# Tuning a minibinder against an IclR-ED domain

The binder covers a largely nonpolar surface made of an exposed β-strand edge and the helices flanking it. This surface belongs to the target, an IclR-ED domain-containing protein from Enterobacteriaceae. The 64-residue minibinder pairs one of its strands with that edge and rests a helix on either side. All structures and binding outcomes here are computer predictions, not measurements.

Target sequence: MHCTSLGRMLLTDVSRSEFEQLFPDERLPGNAPGQLYDREALWQMVQQDKARGYVIGESFYRHGISSIVYPVFNRSGRVAAVVSILVPSDEIPQSDRERLQNDVSMAADKISGFLGYLSQAS

Starting binder: MLSELARFARRRGLDAELELVRRRNGREYRLTLHFTRELWRELSRNGDLEDEIAREMRRAFRNL

Folding the sequences together gives this model.
């Protein structure tokens, strides 16, 4: 399920204060039953995603499917939409994956431009 | 942690989506644009903007 990748991307747009309101406990349920996860590790992951500018996640419920998520920014630099592509992660050549990623990133950038966003990567 | 992230994504109110599906070489690809509530309201007032976004999504998907 790619909802976790969408959630990770959307979290890149929240302040630390809002993050603490969303996750008030210092320990979160982990990936395994009964396992607890440090909220600060989630925050660090979100900051890494924000710096990288995209999220790649594996589908929780469908083996061999990856999600690749790019943000669409509005004029204010806030996340106004997310573009995602679901791809077979184990069955395509690396060069094809890189091409897919580049094409999706370009689409996200062009749509951000339609919304008035000025890219900082220029 | 996965259920909390999914819950957050639902609460954020991604209200609308455009989705394109293609089979290529026996593989299925899905390209989806999920709008925040704020953008969805703007698109409801500006059909030309919605059309431009949809056109770009279709063009990008053709190249995949």
């Amino acid at each position: 399920m790619h909802c976790t990748s969408l959630g990770r991307m959307l979290l890149t747009d929240v302040s630390r204060s809002e993050f603490e309101q969303l996750f008030p406990d210092e320990r979160l349920p982990g990936n395994a039953p009964g396992q607890l996860y440090d909220r600060e590790a989630l925050w660090q992951m979100v900051q890494q995603d924000k710096a990288r500018g995209y999220v790649i996640g594996e589908s929780f419920y469908r083996h061999g499917i990856s999600s690749i998520v790019y943000p669409v920014f509005n004029r204010s630099g806030r996340v106004a939409a997310v573009v995602s592509i679901l791809v077979p992660s184990d069955e395509i050549p690396q060069s094809d994956r890189e091409r897919l990623q580049n094409d999706v990133s370009m689409a996200a950038d062009k749509i951000s431009g339609f919304l008035g966003y000025l890219s900082q990567a220029s | 942690m996965l259920s909390e992230l999914a819950r957050f994504a639902r609460r954020r109110g991604l209200d609308a989506e455009l989705e394109l599906v293609r089979r290529r070489n026996g593989r299925e690809y899905r390209l989806t644009l999920h709008f925040t509530r704020e953008l969805w309201r703007e698109l409801s007032r500006n059909g030309d903007l919605e059309d431009e976004i949809a056109r770009e999504m279709r063009r990008a998907f053709r190249n995949l």

Each trial applies a few swaps to the working design, the best binder so far, and is compared with it. Swaps always name binder residues.

## Trial 1: F8Y+R30E

F8, in the binder's first helix, lies against target G7, L10, L11 and L22. R30, on the pairing strand, rests on target L86 and hydrogen-bonds to it through the backbone.

The variant is predicted to bind more tightly and becomes the working design. Y8 keeps the leucine contacts but leaves G7, while E30 does what arginine did. Binder R12 also gains a hydrogen bond to the target's V79 backbone, which may help, though neither swap can be credited alone.

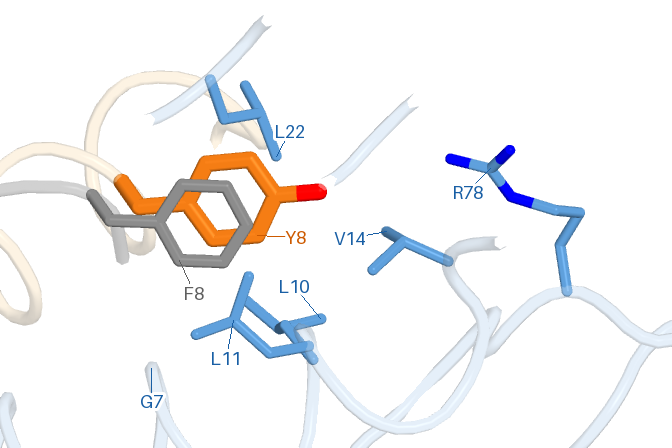
F8Y near target L10, L11 and L22, with the old side chain gray, the new one orange and target residues blue. Each close-up shows one of several predicted models, with close polar atoms joined by dashes; the discussion ignores those that don't recur across predictions.

## Trial 2: S3T+E56Q

S3, in the binder's opening loop, has no lasting target contact. E56, in its third helix, lies along target A107, K110 and I111 and forms a salt bridge with K110.

The modelled interaction gets weaker. T3 still makes no steady contact, and Q56 keeps the packing without the salt bridge. Losing the charge opposite the lysine is a possible cause.

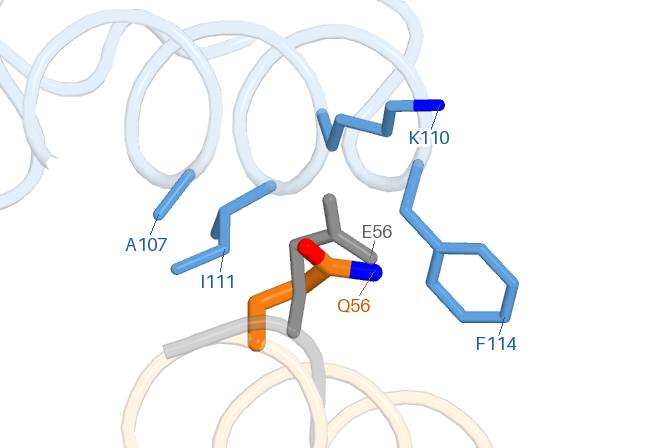
E56Q beside target A107, K110, I111 and F114.

## Trial 3: L39F+I53M

L39, in the binder's second helix, touches target A80 and L115. I53, in the third, sits against target I111.

This pair is expected to reduce affinity sharply. F39 and M53 reach the same partners, so the contacts do not explain the size of the drop. A bulky ring or a flexible methionine may fit this hydrophobic patch less snugly.

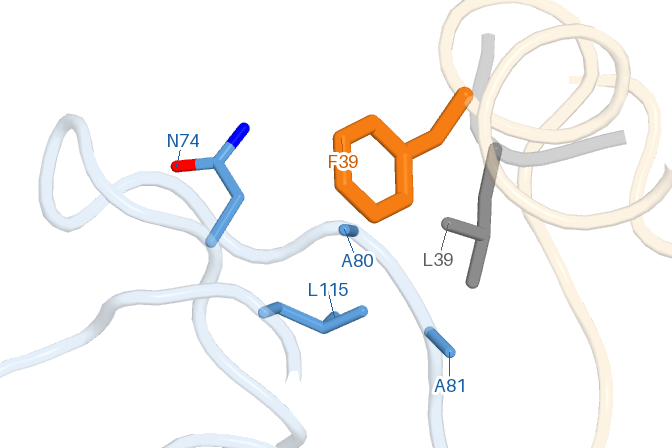
L39F with target N74, A80, A81 and L115.

## Trial 4: Y8R+R12K

Y8 covers target L10, L11 and L22. R12, a helical turn along, touches target L10, forms a salt bridge with D13 and hydrogen-bonds to the V79 backbone.

The variant comes out behind in the prediction. Neither new residue holds a steady contact, and the binder's N-terminal end loses some of its grip. Arginine is probably a poor cover for leucines, and lysine lacks the broad hydrogen-bonding head that position 12 had.

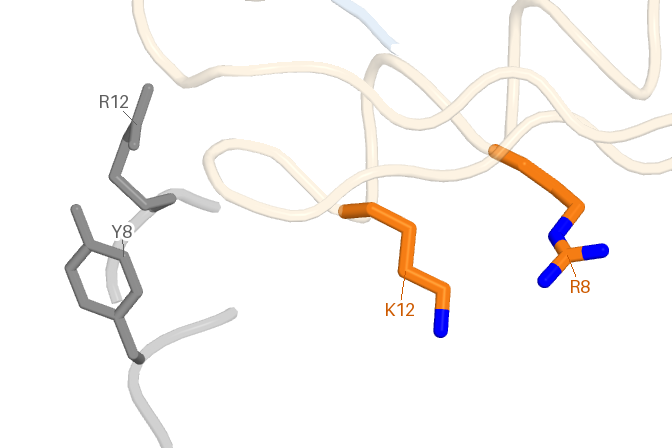
Y8R+R12K with the old binder laid onto the new pose, where no target residue is close enough to be drawn.

## Trial 5: R12W+T32L+N63Q

R12 has its links to target L10, D13 and V79. T32 pairs backbones with target S84, and N63, near the binder's C-terminus, only grazes target D103.

Binding is predicted to be weaker. W12 lies on target L10 and V79 but loses the salt bridge and hydrogen bond. L32 adds packing on target H2 and L86, and the Q63 backbone bonds to target R99. These gains may fail to repay the loss of arginine.

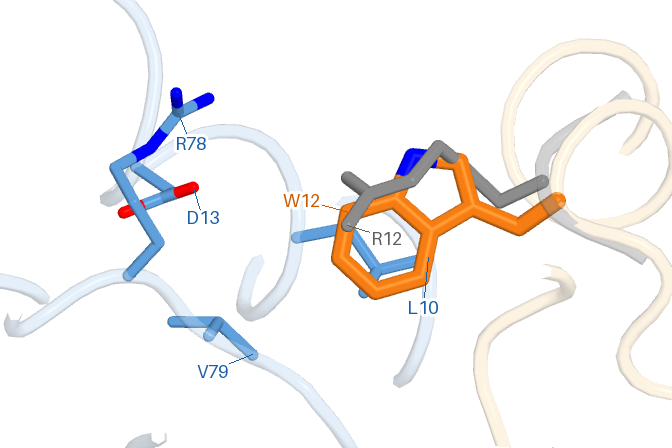
R12W among target L10, D13, R78 and V79.

## Trial 6: T32N+E52S

T32 meets target S84 through its backbone, while E52, in the third helix, leans on target F114.

The prediction hardly moves, and the working design stays. N32 and S52 preserve both contacts. Backbone pairing does not need threonine, and the glutamate's charge probably offers little against a phenyl ring.

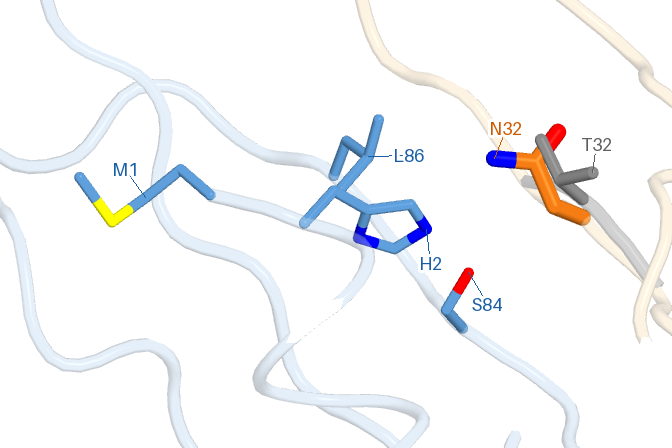
T32N near target H2, S84 and L86.

## Trial 7: R27L+H34Y+L64I

R27, early in the pairing strand, touches target P88 and holds E91 by a salt bridge and a hydrogen bond. H34, farther along, contacts target L6 and pairs backbones with V82. The terminal L64 rests on target L100.

Together the swaps are expected to enhance affinity, and all are carried forward. L27 stays on P88 and E91 without the polar bonds, while Y34 and I64 keep their partners. More hydrophobic side chains may suit P88 and L6, but the contacts single out no cause.

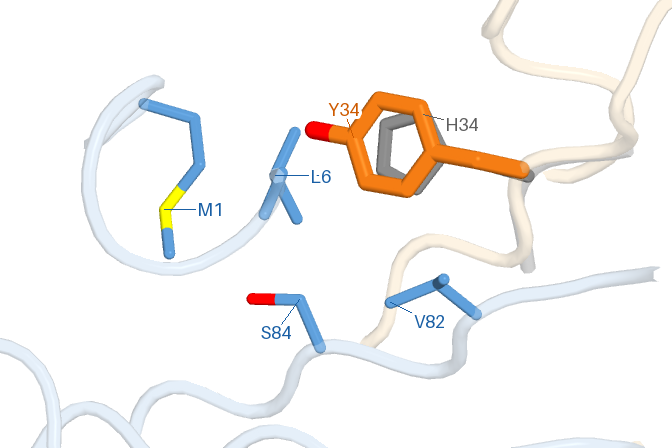
H34Y beside target L6, V82 and S84.

## Trial 8: L31I+T36L+E56V

L31, on the pairing strand, contacts target V83 and I85. T36, just past it, touches and hydrogen-bonds to target A80. E56 lies along target A107, K110 and I111, with its salt bridge to K110.

Predicted binding is about the same, so the swaps are not kept. I31 retains only I85, L36 keeps its packing and backbone pairing with A80, and V56 trades I111 for target F114. The K110 salt bridge disappears, as does the one from binder R12 to target D13. Neither seems indispensable, which tempers the charge explanations in trials 2 and 5.

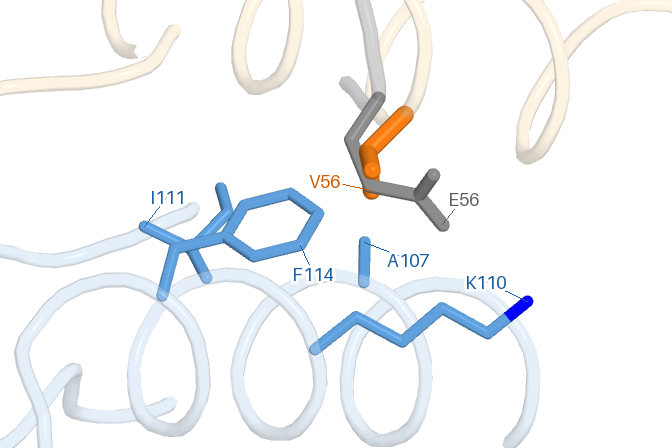
E56V with target A107, K110, I111 and F114.

## Trial 9: L49R+M57F

Both positions are in the third helix, L49 against target F114 and M57 against target V83 and A107.

The design is predicted to bind more weakly. R49 hydrogen-bonds to the F114 backbone instead of packing on that residue, and F57 shifts from A107 to target I111. Binder L31 also loses target V83, suggesting that the ring may crowd its neighbors.

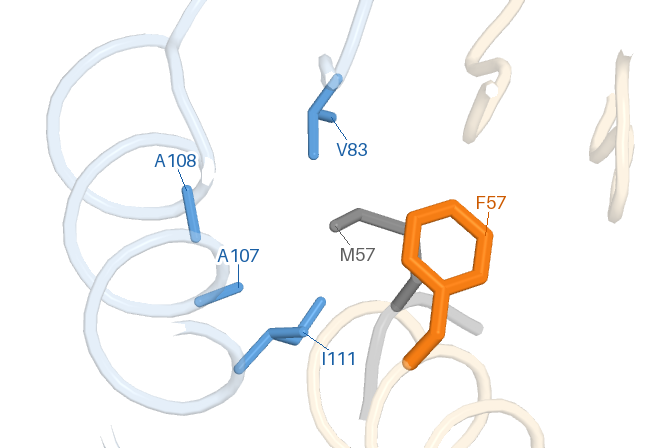
M57F among target V83, A107, A108 and I111.

## Trial 10: Y8F+I64F

Y8 sits on target L10, L11 and L22, and I64 on target L100.

Here the modelled interaction weakens. F8 touches the same leucines, and F64 extends to target I85 and V104 as well, so the contacts give no clear reason. Along with trial 1, this hints at a preference for tyrosine at 8, although the terminal ring could be responsible.

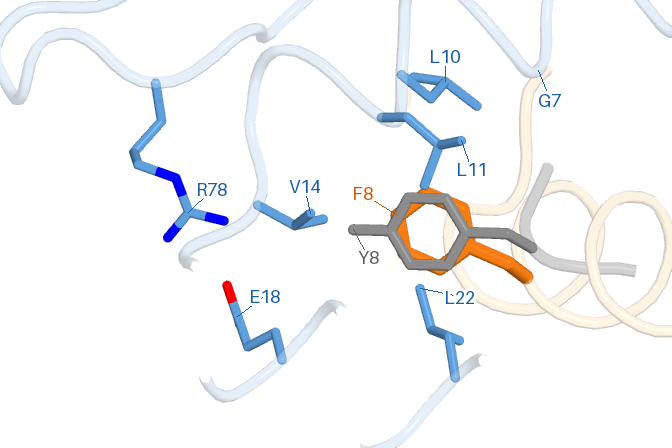
Y8F near target L10, L11, E18 and L22.

## Trial 11: A6Y+L14N+I53L

A6, in the first helix, touches target C3. L14, in the following loop, covers target L6 and L10, and I53 meets target I111.

The variant falls far behind in the prediction. The binder shifts on the target, Y6 and N14 hold no steady contact, and L53 moves to target F114. Polar asparagine is a likely mismatch for the leucines. As in trial 3, a large loss accompanies replacing I53, though other swaps may share the blame.

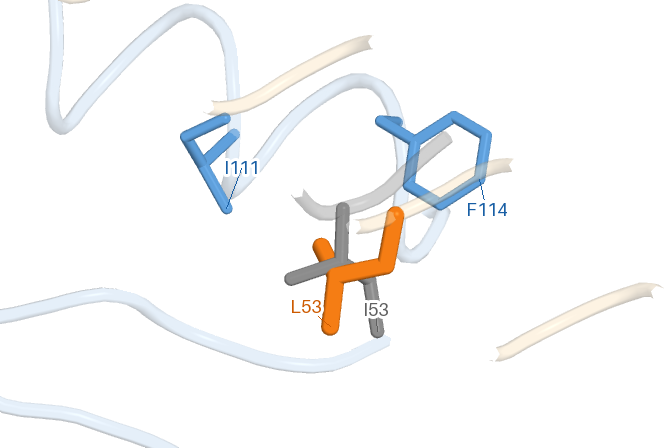
I53L by target I111 and F114, with the old binder laid onto the new pose.

## Trial 12: Y34M+E52L

Y34 touches target L6 and pairs backbones with V82. E52 rests on target F114.

Expected affinity is essentially unchanged, and the working design stands. M34 keeps the tyrosine's contacts and adds packing on V82, while L52 remains on F114. Position 34 apparently needs no ring, and position 52 again looks tolerant.

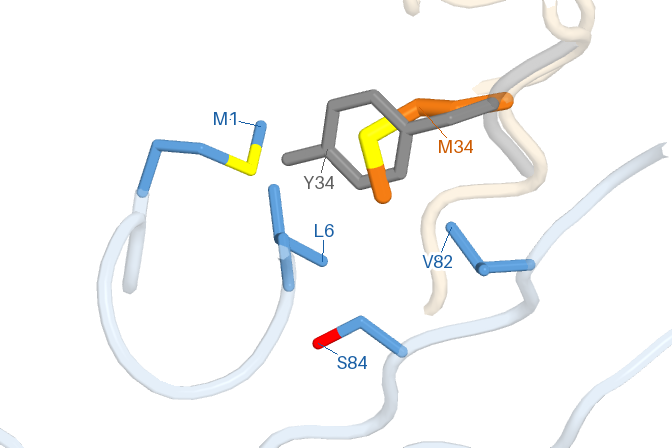
Y34M next to target L6, V82 and S84.

## Trial 13: E4P+W40R

E4, at the start of the first helix, touches target F23. W40, in the second helix, has no stable target contact.

The modelled interaction gets stronger, and both swaps join the working design. P4 nestles against target F23, L28 and P29, while R40 makes no steady contact. Proline suits a helix's first turn and offers this nonpolar loop a rigid, uncharged ring. It is the likelier contributor, though it is not tested alone.

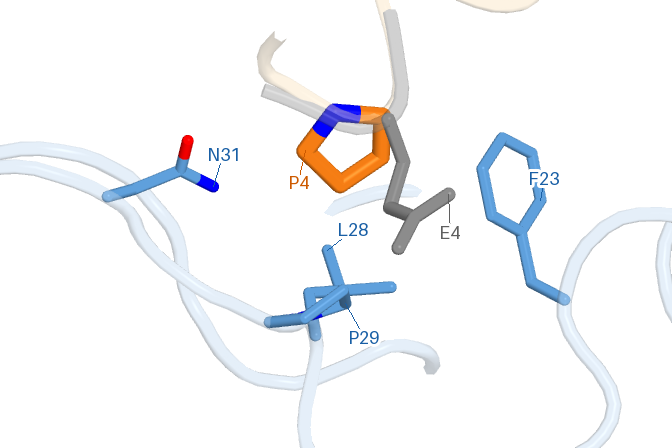
E4P against target F23, L28 and P29.

## Trial 14: L5V+L33F+E56L

L5, in the first helix, sits among target T4, G7, R8, L11 and L42. L33, on the pairing strand, just brushes target A81, V82 and V83. E56 contacts target A107 and I111 and pairs its charge with K110.

These swaps are expected to reduce affinity. V5 keeps the same neighbors, F33 presses on the strand and reaches target V72 and I111, and L56 touches only target K110 and F114. The shorter valine may fill its site less well, or the new ring may crowd the interface.

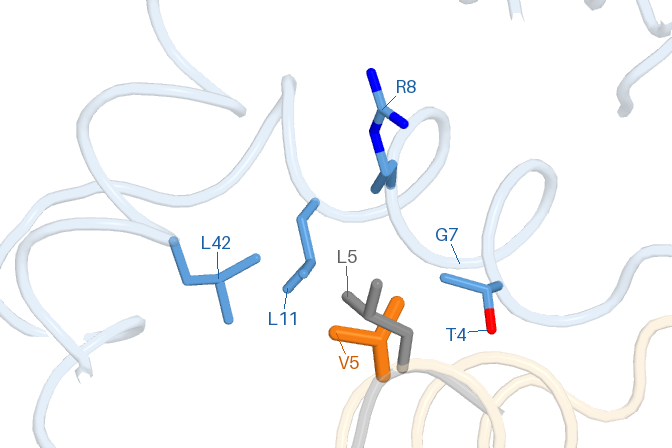
L5V among target T4, G7, R8, L11 and L42.

## Trial 15: L14Y+E56Q

L14 lies across target L6, L10 and V82. E56 still has its packing and its salt bridge to target K110.

Weaker binding is predicted. Y14 finds no steady contact, and Q56 loses the salt bridge and exchanges target A107 for F114. Tyrosine may be too large for the leucine's niche, but glutamine at 56 also appears in trial 2 and could contribute.

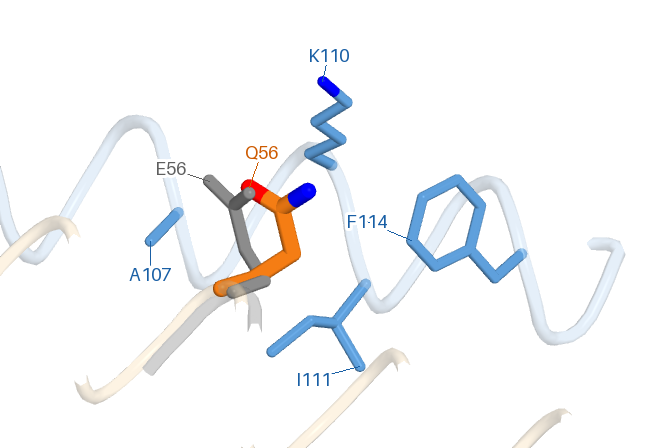
E56Q alongside target A107, K110, I111 and F114.

## Trial 16: A6W+L14M+A60W

A6 scarcely reaches target C3, and L14 covers target L6, L10 and V82. A60, in the third helix, is only lightly in touch with target D103 and A107.

This set comes out behind in the prediction. W6 rests on C3, M14 loses L6, and W60 spreads over target I85, D103, V104 and A107, hydrogen-bonding to the D103 backbone. Binder L31 loses I85, so the tryptophan may be displacing existing packing.

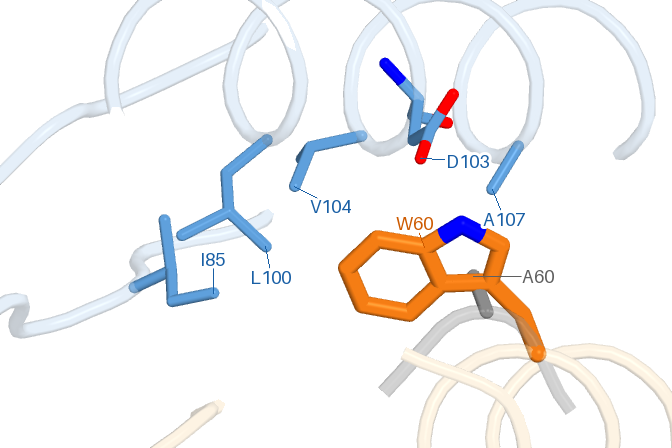
A60W with target I85, D103, V104 and A107.

## The final design

The best design comes from trial 13 and carries E4P+F8Y+R27L+R30E+H34Y+W40R+L64I. It is predicted to bind far more tightly than the starting binder, with a confidently modelled interface.

Final binder: MLSPLARYARRRGLDAELELVRRRNGLEYELTLYFTRELRRELSRNGDLEDEIAREMRRAFRNI

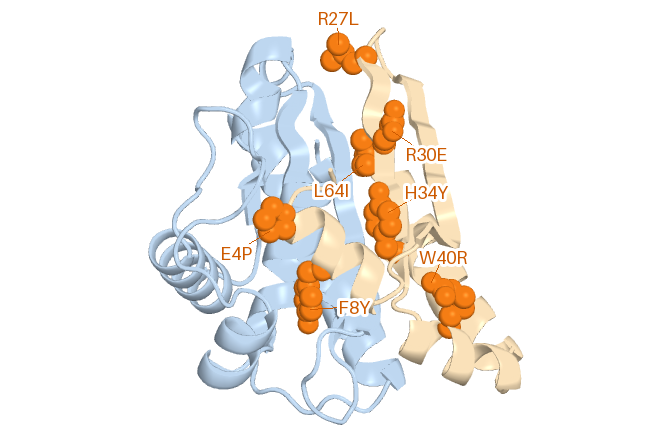
The whole final complex, with the target pale blue, the binder pale orange and side chains that differ from the start as orange spheres.

## What this target wants

The predictions favor a binder whose residues 30, 32, 34 and 36 pair backbones with target L86, S84, V82 and A80. Several side chains along this stretch can vary, as can position 52.

On one flank, they favor proline at binder position 4 against target F23, L28 and P29, leucine at 5, and tyrosine at 8 over target L10, L11 and L22. Arginine suits 12, near target D13 and V79, and leucine suits 14, on target L6, L10 and V82.

On the other flank, they favor aliphatic side chains: binder L39 on target A80 and L115, L49 on F114, M57 on V83 and A107, and especially I53 on I111. Binder E56 complements target K110, though valine appears tolerable.

The predictions discourage replacing I53 or L14, putting charge at 8 or 49, and adding large rings at 6, 33, 39, 57, 60 or 64, even where these widen the contact. Because every swap is made alongside others, each preference remains an inference.